# Reshaping a minibinder for a DUF3825 domain-containing protein

Our target is a DUF3825 domain-containing protein from Coriobacteriia.

Target sequence: MVDGEAACLDTGLFTSRFEEIYALFERNSRPDAQPWFLKGFYKASDTALAGIDVLPERVHYAENPADLVYDFRLAVRPNIDHILGDENNLLRVPEALRGSSNARLLRRVFEGAIAEAERKAAANYTIAVPQYYNGRIQLLLPLCLTGDAPELALTIQREEGFYSARTCLTLEMAYNNARQICRPMASWLAR

Starting minibinder: RRRYFITIKISNQKQLEIFNEFLDALEEYMDSDESEEDFRKVRRVFREFFRMAFPSGSISIRPR

Predicted starting complex, target first:
């Protein structure tokens, strides 16, 4: 039987019996409609997938798997002025801190939180959670600004010999970014 | 006859939120009786995601 064009996606999910789950799409023949129609979800052995000779592999976001792990030998060099000068980043800061009229105080809170996060990650590398952003792997570190509980995530990116840090995210944003790669297991971000 | 592989790489926060809603709906569907109602929700959420993500280039569909 000649089928129309089909597309397949490895969902990265498994059945309860640990069988890979794929999404199957068919080409929509109408040019002004959404070009690919989701037909269904199938395990690798389903007859619906019989016409696909080779099933796709899960997308791998890191060319070098070592980029997924915090390297304690590299210093974190934050650009706090950039972070706090960006309106989007500032809006993500807890409301209690946004009411501060003293920019120097907020900067010092960030300096302390980042230094604490760096020390925590050096002691336990599993605290750093990977995300994929703008074509590169970045790591997420917890920022505790007003107490012991994380309130923001600092994004760090590997450079030559150090980590740069230019952005912070809400915990919800950090979870969503990390989830693209896999479900985060670190306690501060796990759901 | 042509077969394609789909790659999803997202940097837009709104697209990521909807994509995670899709993953949550899919997990719920797979954890339950795989009901028709749960499947319709999965398909609806994915359609919304695809409509937003495909034009932006976050979804790449290439022949294998």
């Amino acid at each position: 039987m000649v089928d129309g064009e089909a597309a397949c996606l490895d969902t990265g999910l498994f059945t309860s019996r640990f069988e890979e789950i794929y999404a199957l799409f068919e080409r929509n023949s109408r040019p002004d409609a959404q070009p690919w129609f989701l037909k269904g979800f199938y395990k690798a052995s389903d007859t619906a997938l019989a016409g696909i000779d080779v099933l796709p592999e899960r997308v791998h976001y890191a060319e070098n798997p070592a980029d997924l792990v915090y390297d304690f030998r590299l210093a974190v060099r934050p650009n706090i002025d950039h972070i706090l000068g960006d309106e989007n980043n500032l809006l993500r800061v807890p409301e209690a801190l946004r009411g501060s009229s003293n920019a120097r105080l907020l900067r010092r809170v960030f300096e302390g939180a980042i230094a604490e996060a760096e020390r925590k990650a050096a002691a336990n590398y599993t605290i750093a959670v990977p995300q994929y952003y703008n074509g590169r792997i970045q790591l997420l570190l917890p920022l505790c600004l007003t107490g012991d509980a994380p309130e923001l995530a600092l994004t760090i990116q590997r450079e030559e010999g150090f980590y740069s840090a230019r952005t912070c995210l809400t915990l919800e944003m950090a979870y969503n970014n990390a989830r693209q790669i896999c479900r985060p297991m670190a306690s501060w971000l796990a759901r | 006859r042509r077969r394609y592989f789909i790659t999803i790489k997202i940097s837009n926060q709104k697209q990521l939120e909807i994509f995670n809603e899709f993953l949550d709906a899919l997990e719920e569907y797979m954890d339950s009786d795989e009901s028709e109602e749960d499947f319709r929700k999965v398909r609806r959420v994915f359609r919304e995601f695809f409509r937003m993500a495909f034009p932006s280039g976050s979804i790449s569909i290439r022949p294998r």

Every structure here, and every gain or loss in binding, is a computer prediction that no measurement has confirmed.

## Tyrosine in place of Phe19 and of Phe39

With these two swaps, the binder ranks far better than the starting design. Its Phe19 had no steady partner, while Tyr19 grazes the target's Thr11 and Arg58. Its Phe39 lay against the target's Gly40 and Phe41, which Tyr39 only brushes. Tyrosine keeps the ring and adds a hydroxyl, which may suit a partly exposed site, but such light contacts hardly explain the gain. This becomes the parent sequence, on which we build.

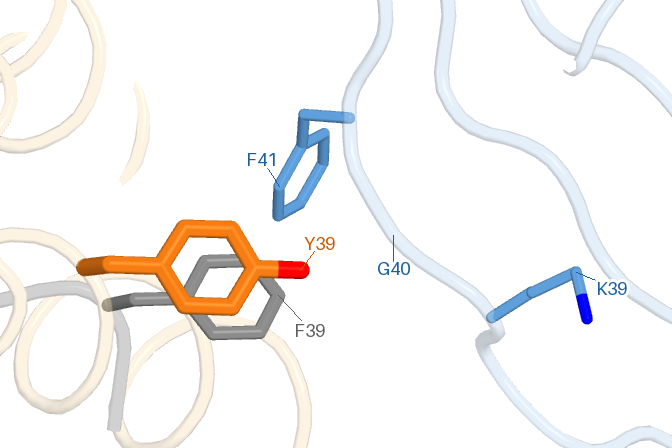
Tyrosine in place of binder Phe39 near target Lys39, Gly40 and Phe41, with the old side chain gray, the new one orange and target residues blue. Throughout, dashed lines are the polar contacts of just the one model drawn; the text counts only contacts that most of the models share.

## Lysine in place of Arg2, glutamine in place of Leu16

This pair ranks worse than the parent sequence, so we drop it. Binder position 2 keeps its backbone hydrogen bond to the target's Ala6. The binder's Leu16 rested against target Asn176, Asn177 and Gln180; glutamine bonds to the Asn176 backbone but loses Asn177. Perhaps leucine's snug fit is worth more than that new bond.

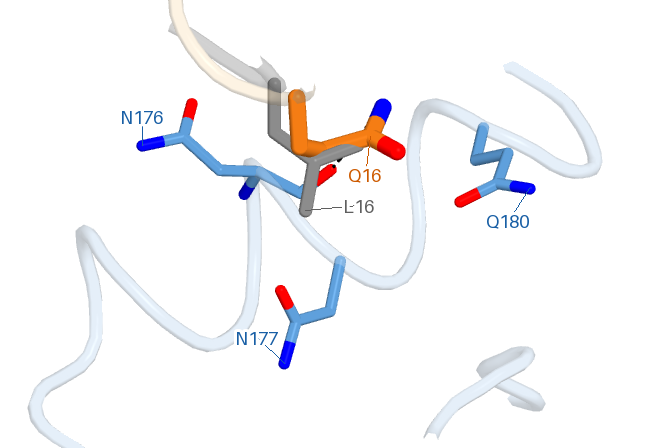
Glutamine in place of binder Leu16, beside target Asn176, Asn177 and Gln180.

## Lysine in place of Arg3 and of Arg44, glutamate in place of Asp24, asparagine in place of Ser58

Together, these swaps are predicted to be helpful, and all enter the parent sequence. The contacts don't tell us why. The binder's Lys3 gives up arginine's hydrogen bonds to the target backbone at Gly4 and Gly51. Its Glu24 keeps aspartate's salt bridge to target Arg183 but loses the one to Arg179. Binder positions 44 and 58 have no lasting contact before or after.

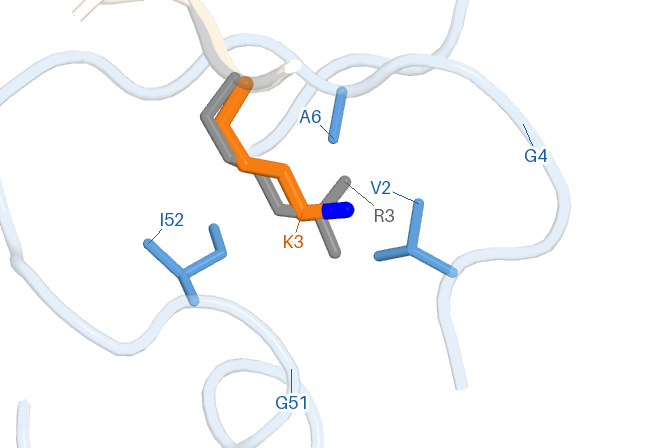
Lysine in place of binder Arg3, near target Gly4, Ala6 and Gly51.

## Lysine in place of Met30, tryptophan in place of Phe54

Here the binder is predicted to bind far worse, and we keep the parent sequence. Its Met30 lay against the target's Ile21, and its Phe54 against Pro35 and Trp36. The variant cannot be placed reliably, so we can only infer that a charge beside isoleucine, or a bulkier ring, disturbs the fit.

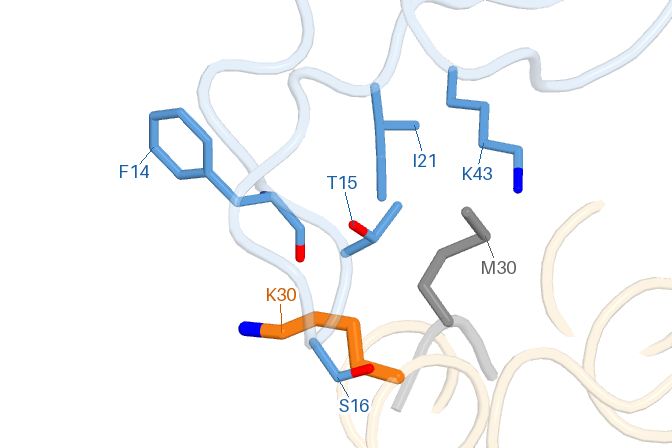
Lysine in place of binder Met30, with target Ser16, Ile21 and Lys43.

## Glycine in place of Arg1, asparagine in place of Phe5, valine in place of Ile8 and of Lys9

This round ranks far worse and is set aside. The binder shifts on the target. Gly1 merely skims target Glu5, where arginine met Gly4. Binder Asn5 keeps target Pro56 and bonds to the Val54 backbone, but loses phenylalanine's contact with Leu55. Binder Val8 leaves target Leu9, and binder Val9 trades target Val59, Tyr61 and Tyr132 for His60. The shorter side chains may no longer hold this stretch in position.

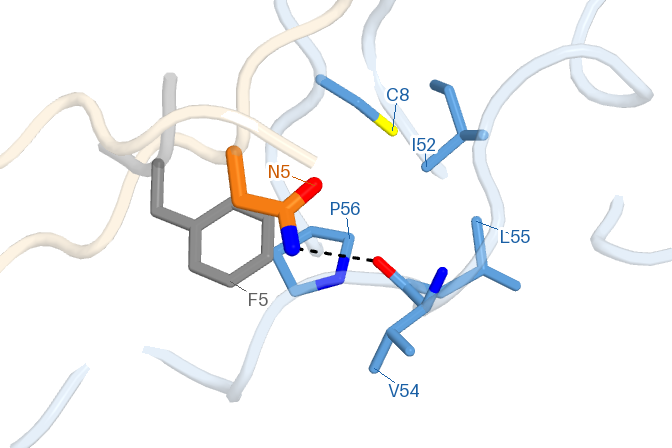
Asparagine in place of binder Phe5, beside target Val54, Leu55 and Pro56.

## Threonine in place of Arg1, methionine in place of Tyr4, asparagine in place of Phe50

The combination is computed to be strongly unfavorable, and the parent sequence stands. No dependable binding arrangement emerges. The binder's Arg1 touched target Gly4, and its Phe50 touched target Phe25. Its Tyr4 did more, hydrogen bonding to target Glu5 and lying against Ala7 and Trp36. Methionine has neither ring nor hydroxyl, making it a plausible, though unproven, cause.

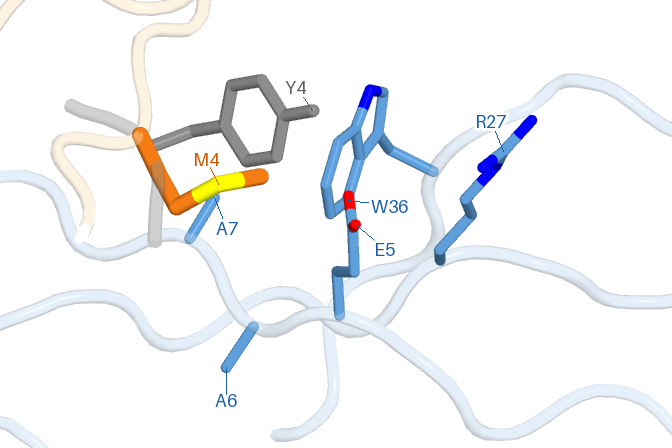
Methionine in place of binder Tyr4, among target Glu5, Ala7 and Trp36.

## Phenylalanine in place of Arg43, glutamine in place of Arg51

These swaps are predicted to be very harmful, and neither is kept. The binder's Arg43 only grazed target Phe37, Leu38 and Phe41, and its Arg51 grazed target Gln34. Yet the variant has no trustworthy position on the target. Losing two positive charges might matter, but the contacts leave this unexplained.

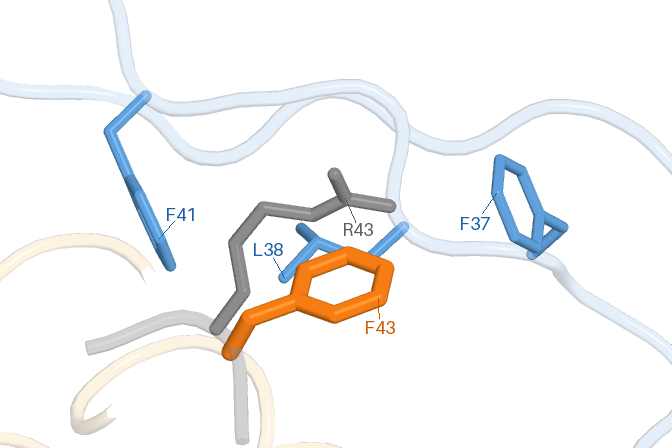
Phenylalanine in place of binder Arg43, near target Phe37, Leu38 and Phe41.

## Alanine in place of Leu23 and of Phe54, leucine in place of Phe50

This binder ranks better and becomes the parent sequence. Its Ala23 keeps leucine's contact with target Leu13 and adds Arg179. Its Leu50 lets go of target Phe25, and its Ala54 of target Pro35 and Trp36, so those aromatic contacts appear dispensable here. Meanwhile, binder Tyr19 gains a hydrogen bond to the target's Thr11 backbone. Trimming bulk may let the helices settle, though we cannot credit any one swap.

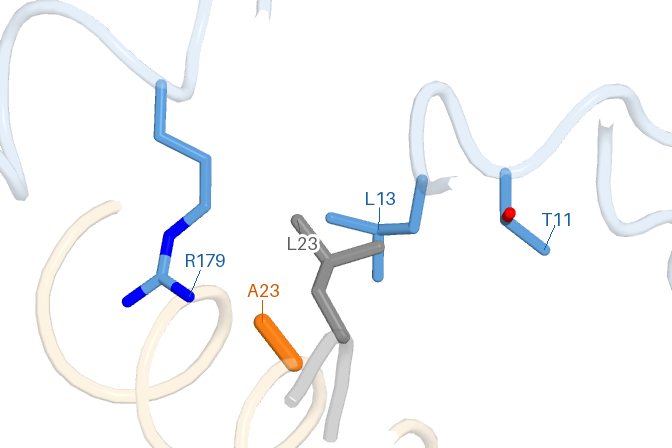
Alanine in place of binder Leu23, with target Thr11, Leu13 and Arg179.

## Methionine in place of Ile6, alanine in place of Phe22

We get a design that ranks far worse, and we discard it. The binder's Met6 keeps the backbone bond to target Cys8 and still meets Leu9 and Phe25, losing Ala7. The binder's Phe22 covered target Thr11, Leu13 and Phe41, none of which alanine holds. Uncovering that largely hydrophobic patch is probably the greater cost.

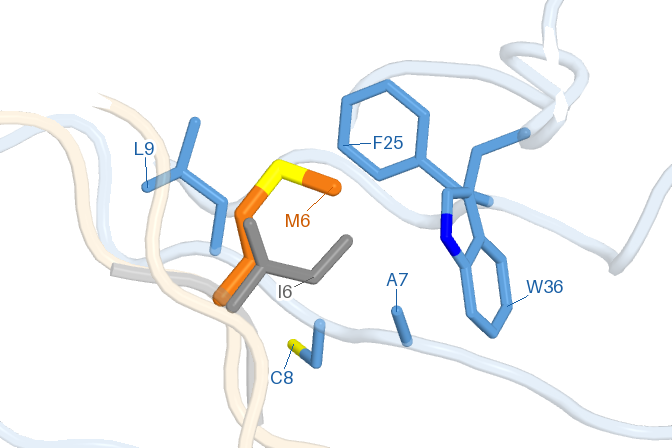
Methionine in place of binder Ile6, near target Ala7, Cys8, Leu9 and Phe25.

## Asparagine in place of Phe5, alanine in place of Asn20 and of Val45, serine in place of Glu27

Predicted binding is far worse, so the parent sequence stays. Binder Asn5 loses target Val54 and Leu55, keeping Pro56. Binder Ala20 still touches target Asn176 but cannot make asparagine's hydrogen bonds to that residue's backbone and to Arg179, which may be costly. Binder Ser27 loses a faint contact with target Arg179. Position 45 has no steady target partner either way, though it could affect the binder's fold.

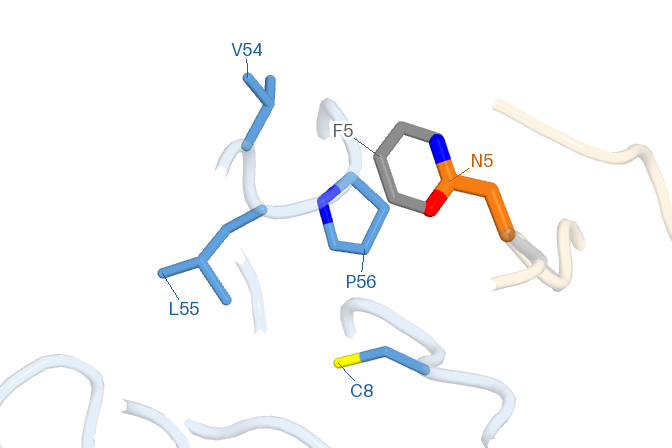
Asparagine in place of binder Phe5, with target Cys8, Val54, Leu55 and Pro56.

## Methionine in place of Phe5, glutamate in place of Gln13, lysine in place of Leu26

The set is computed to be highly unfavorable and goes no further. Where this variant sits is uncertain, so consider the old contacts. Binder Phe5 covered target Val54 through Pro56, and binder Gln13 just reached target Asn177. Binder Leu26 nestled among target Thr11, Leu13, Ile21 and Phe41, where burying a lysine would likely be expensive.

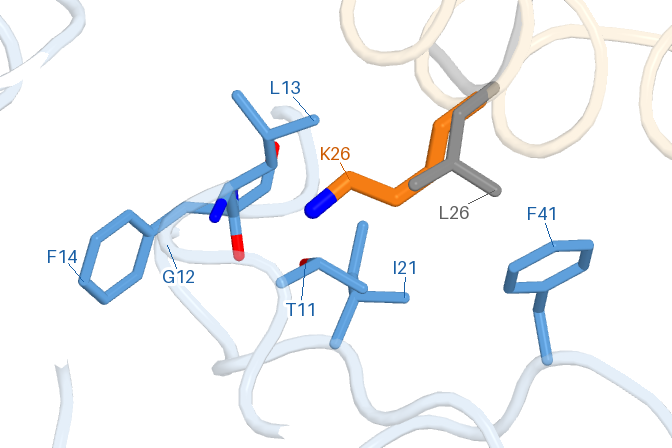
Lysine in place of binder Leu26, laid onto the parent sequence's pose, among target Thr11, Leu13, Ile21 and Phe41.

## Arginine in place of Lys9, glutamine in place of Leu26

Against the parent sequence, this pair ranks far worse and is dropped. Again we have no reliable complex. Arginine keeps the charge of binder Lys9 but may fit differently against target Val59, Tyr61 and Tyr132. Glutamine puts a polar group into the greasy site around binder position 26. Alongside the lysine result, this suggests the site wants a nonpolar side chain, though neither swap comes alone.

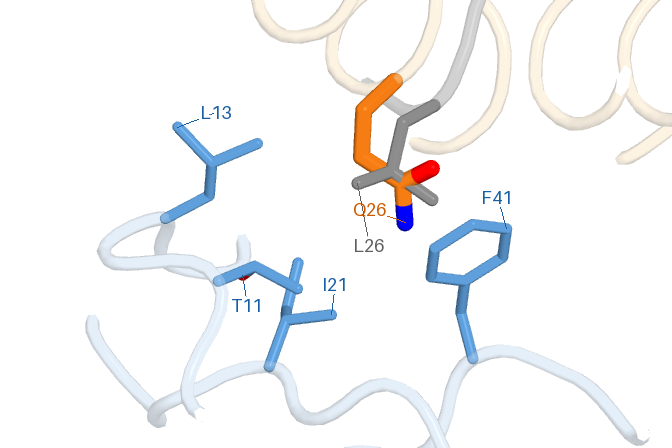
Glutamine in place of binder Leu26, among target Thr11, Leu13, Ile21 and Phe41.

## Alanine in place of Lys9, leucine in place of Ile10, glutamate in place of Asn20, isoleucine in place of Arg43

These swaps are predicted to do considerable harm, and we leave them behind. Binder Ala9 loses target Val59 and Tyr132 and only skims Tyr61. Binder Leu10 keeps its backbone bond to target Gln180 but loses the one to Tyr61. Binder Glu20 forms a salt bridge with target Arg179 while giving up Asn176. Binder Ile43 meets target Leu38, as arginine did. The new salt bridge apparently cannot offset the losses.

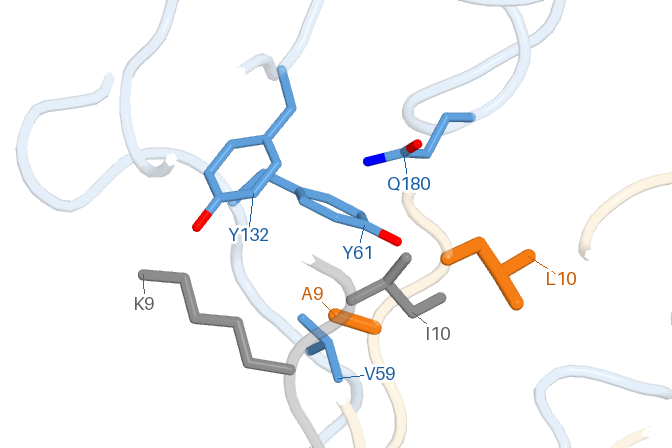
Leucine in place of binder Ile10 and alanine in place of binder Lys9, near target Val59, Tyr61, Tyr132 and Gln180.

## Tryptophan in place of Phe5, phenylalanine in place of Ile8, methionine in place of Ala23

This variant is predicted to bind far worse, leaving the parent sequence unchanged. Binder Trp5 adds target Glu57 to the old contacts, and binder Phe8 still meets target Leu9. Binder Met23 keeps target Leu13 but loses Arg179, while binder Lys9 slips off target Val59 and Tyr61. Every swap adds bulk, so crowding is a reasonable guess.

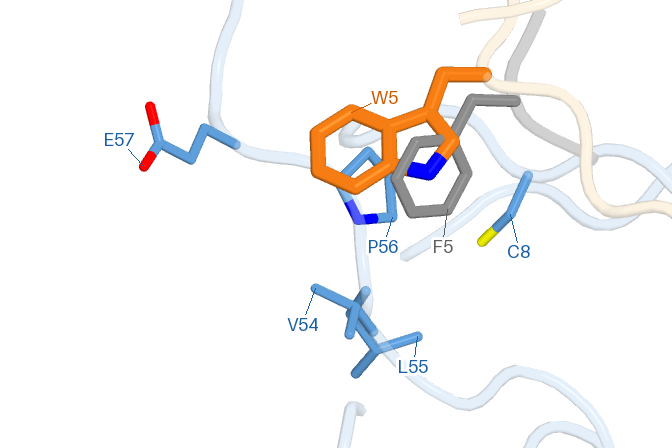
Tryptophan in place of binder Phe5, beside target Val54, Leu55, Pro56 and Glu57.

## Alanine in place of Ile6, glutamate in place of Arg64

The pair ranks worse and is not carried forward. Binder Ala6 keeps the backbone bond to target Cys8 and the contact with Leu9, but loses Ala7 and Phe25. Binder Arg64 lay against target Val54, whereas glutamate brings a negative charge near target Asp53. Both lost packing and repulsion could contribute.

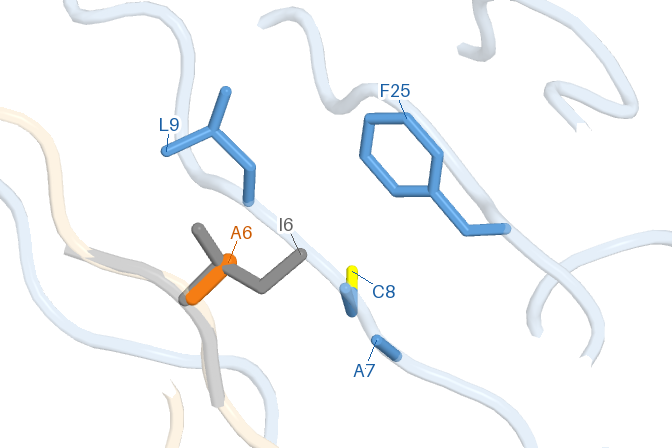
Alanine in place of binder Ile6, with target Ala7, Cys8, Leu9 and Phe25.

## Asparagine in place of Phe5, alanine in place of Val42

These swaps are predicted to be harmless, ranking about level with the parent sequence, which we retain. Binder Asn5 again keeps only target Pro56, and binder Ala42 loosens valine's contact with target Phe41. So the ring at position 5 seems optional, and the earlier setbacks involving this asparagine probably owe more to the accompanying swaps.

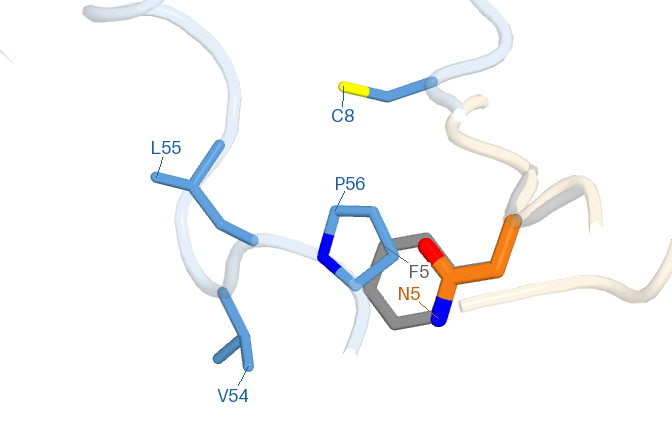
Asparagine in place of binder Phe5, near target Val54, Leu55 and Pro56.

## What the target wants from a binder

The best design overall ranks far better than the start. It carries Lys3, Tyr19, Ala23, Glu24, Tyr39, Lys44, Leu50, Ala54 and Asn58.

Final sequence: RRKYFITIKISNQKQLEIYNEFAEALEEYMDSDESEEDYRKVRKVFREFLRMAAPSGNISIRPR

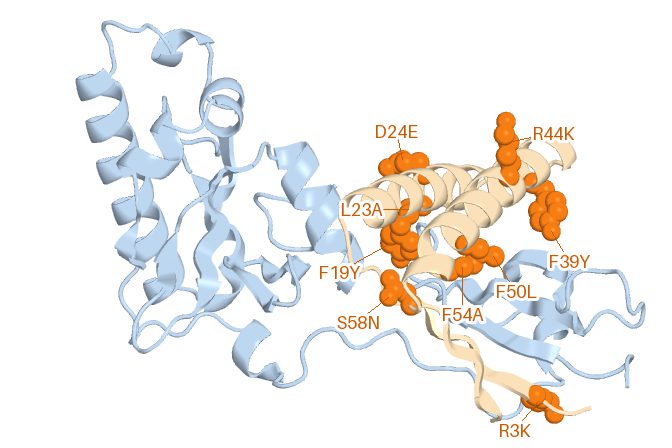
The final complex, with the target pale blue, the binder pale orange and side chains that differ from the start as orange spheres.

Since swaps always come in groups, our lessons about single positions are inferences. The predictions favor a binder strand that pairs with the target backbone at Ala6 and Cys8. Along it, they favor tyrosine at binder position 4, beside target Glu5 and Trp36, and isoleucine at 6 and 8, against target Leu9. Just beyond, they favor lysine at 9, lying along target Val59, Tyr61 and Tyr132.

On the binder's first helix, they favor nonpolar Phe22, Leu26 and Met30 over the target patch formed by Leu13, Ile21 and Phe41. They also favor binder Leu16 against target Asn177 and Gln180, Asn20 bonding to target Asn176 and Arg179, and acidic Glu24 near Arg179. Tyrosines at binder positions 19 and 39 are favored as a pair, as are smaller side chains at 23, 50 and 54 as a group.

Binder positions 5 and 42 look more forgiving. The predictions argue against polar or charged groups on the hydrophobic patch, extra bulk at binder positions 8 and 23, removing Arg43, and a negative charge beside the target's Asp53.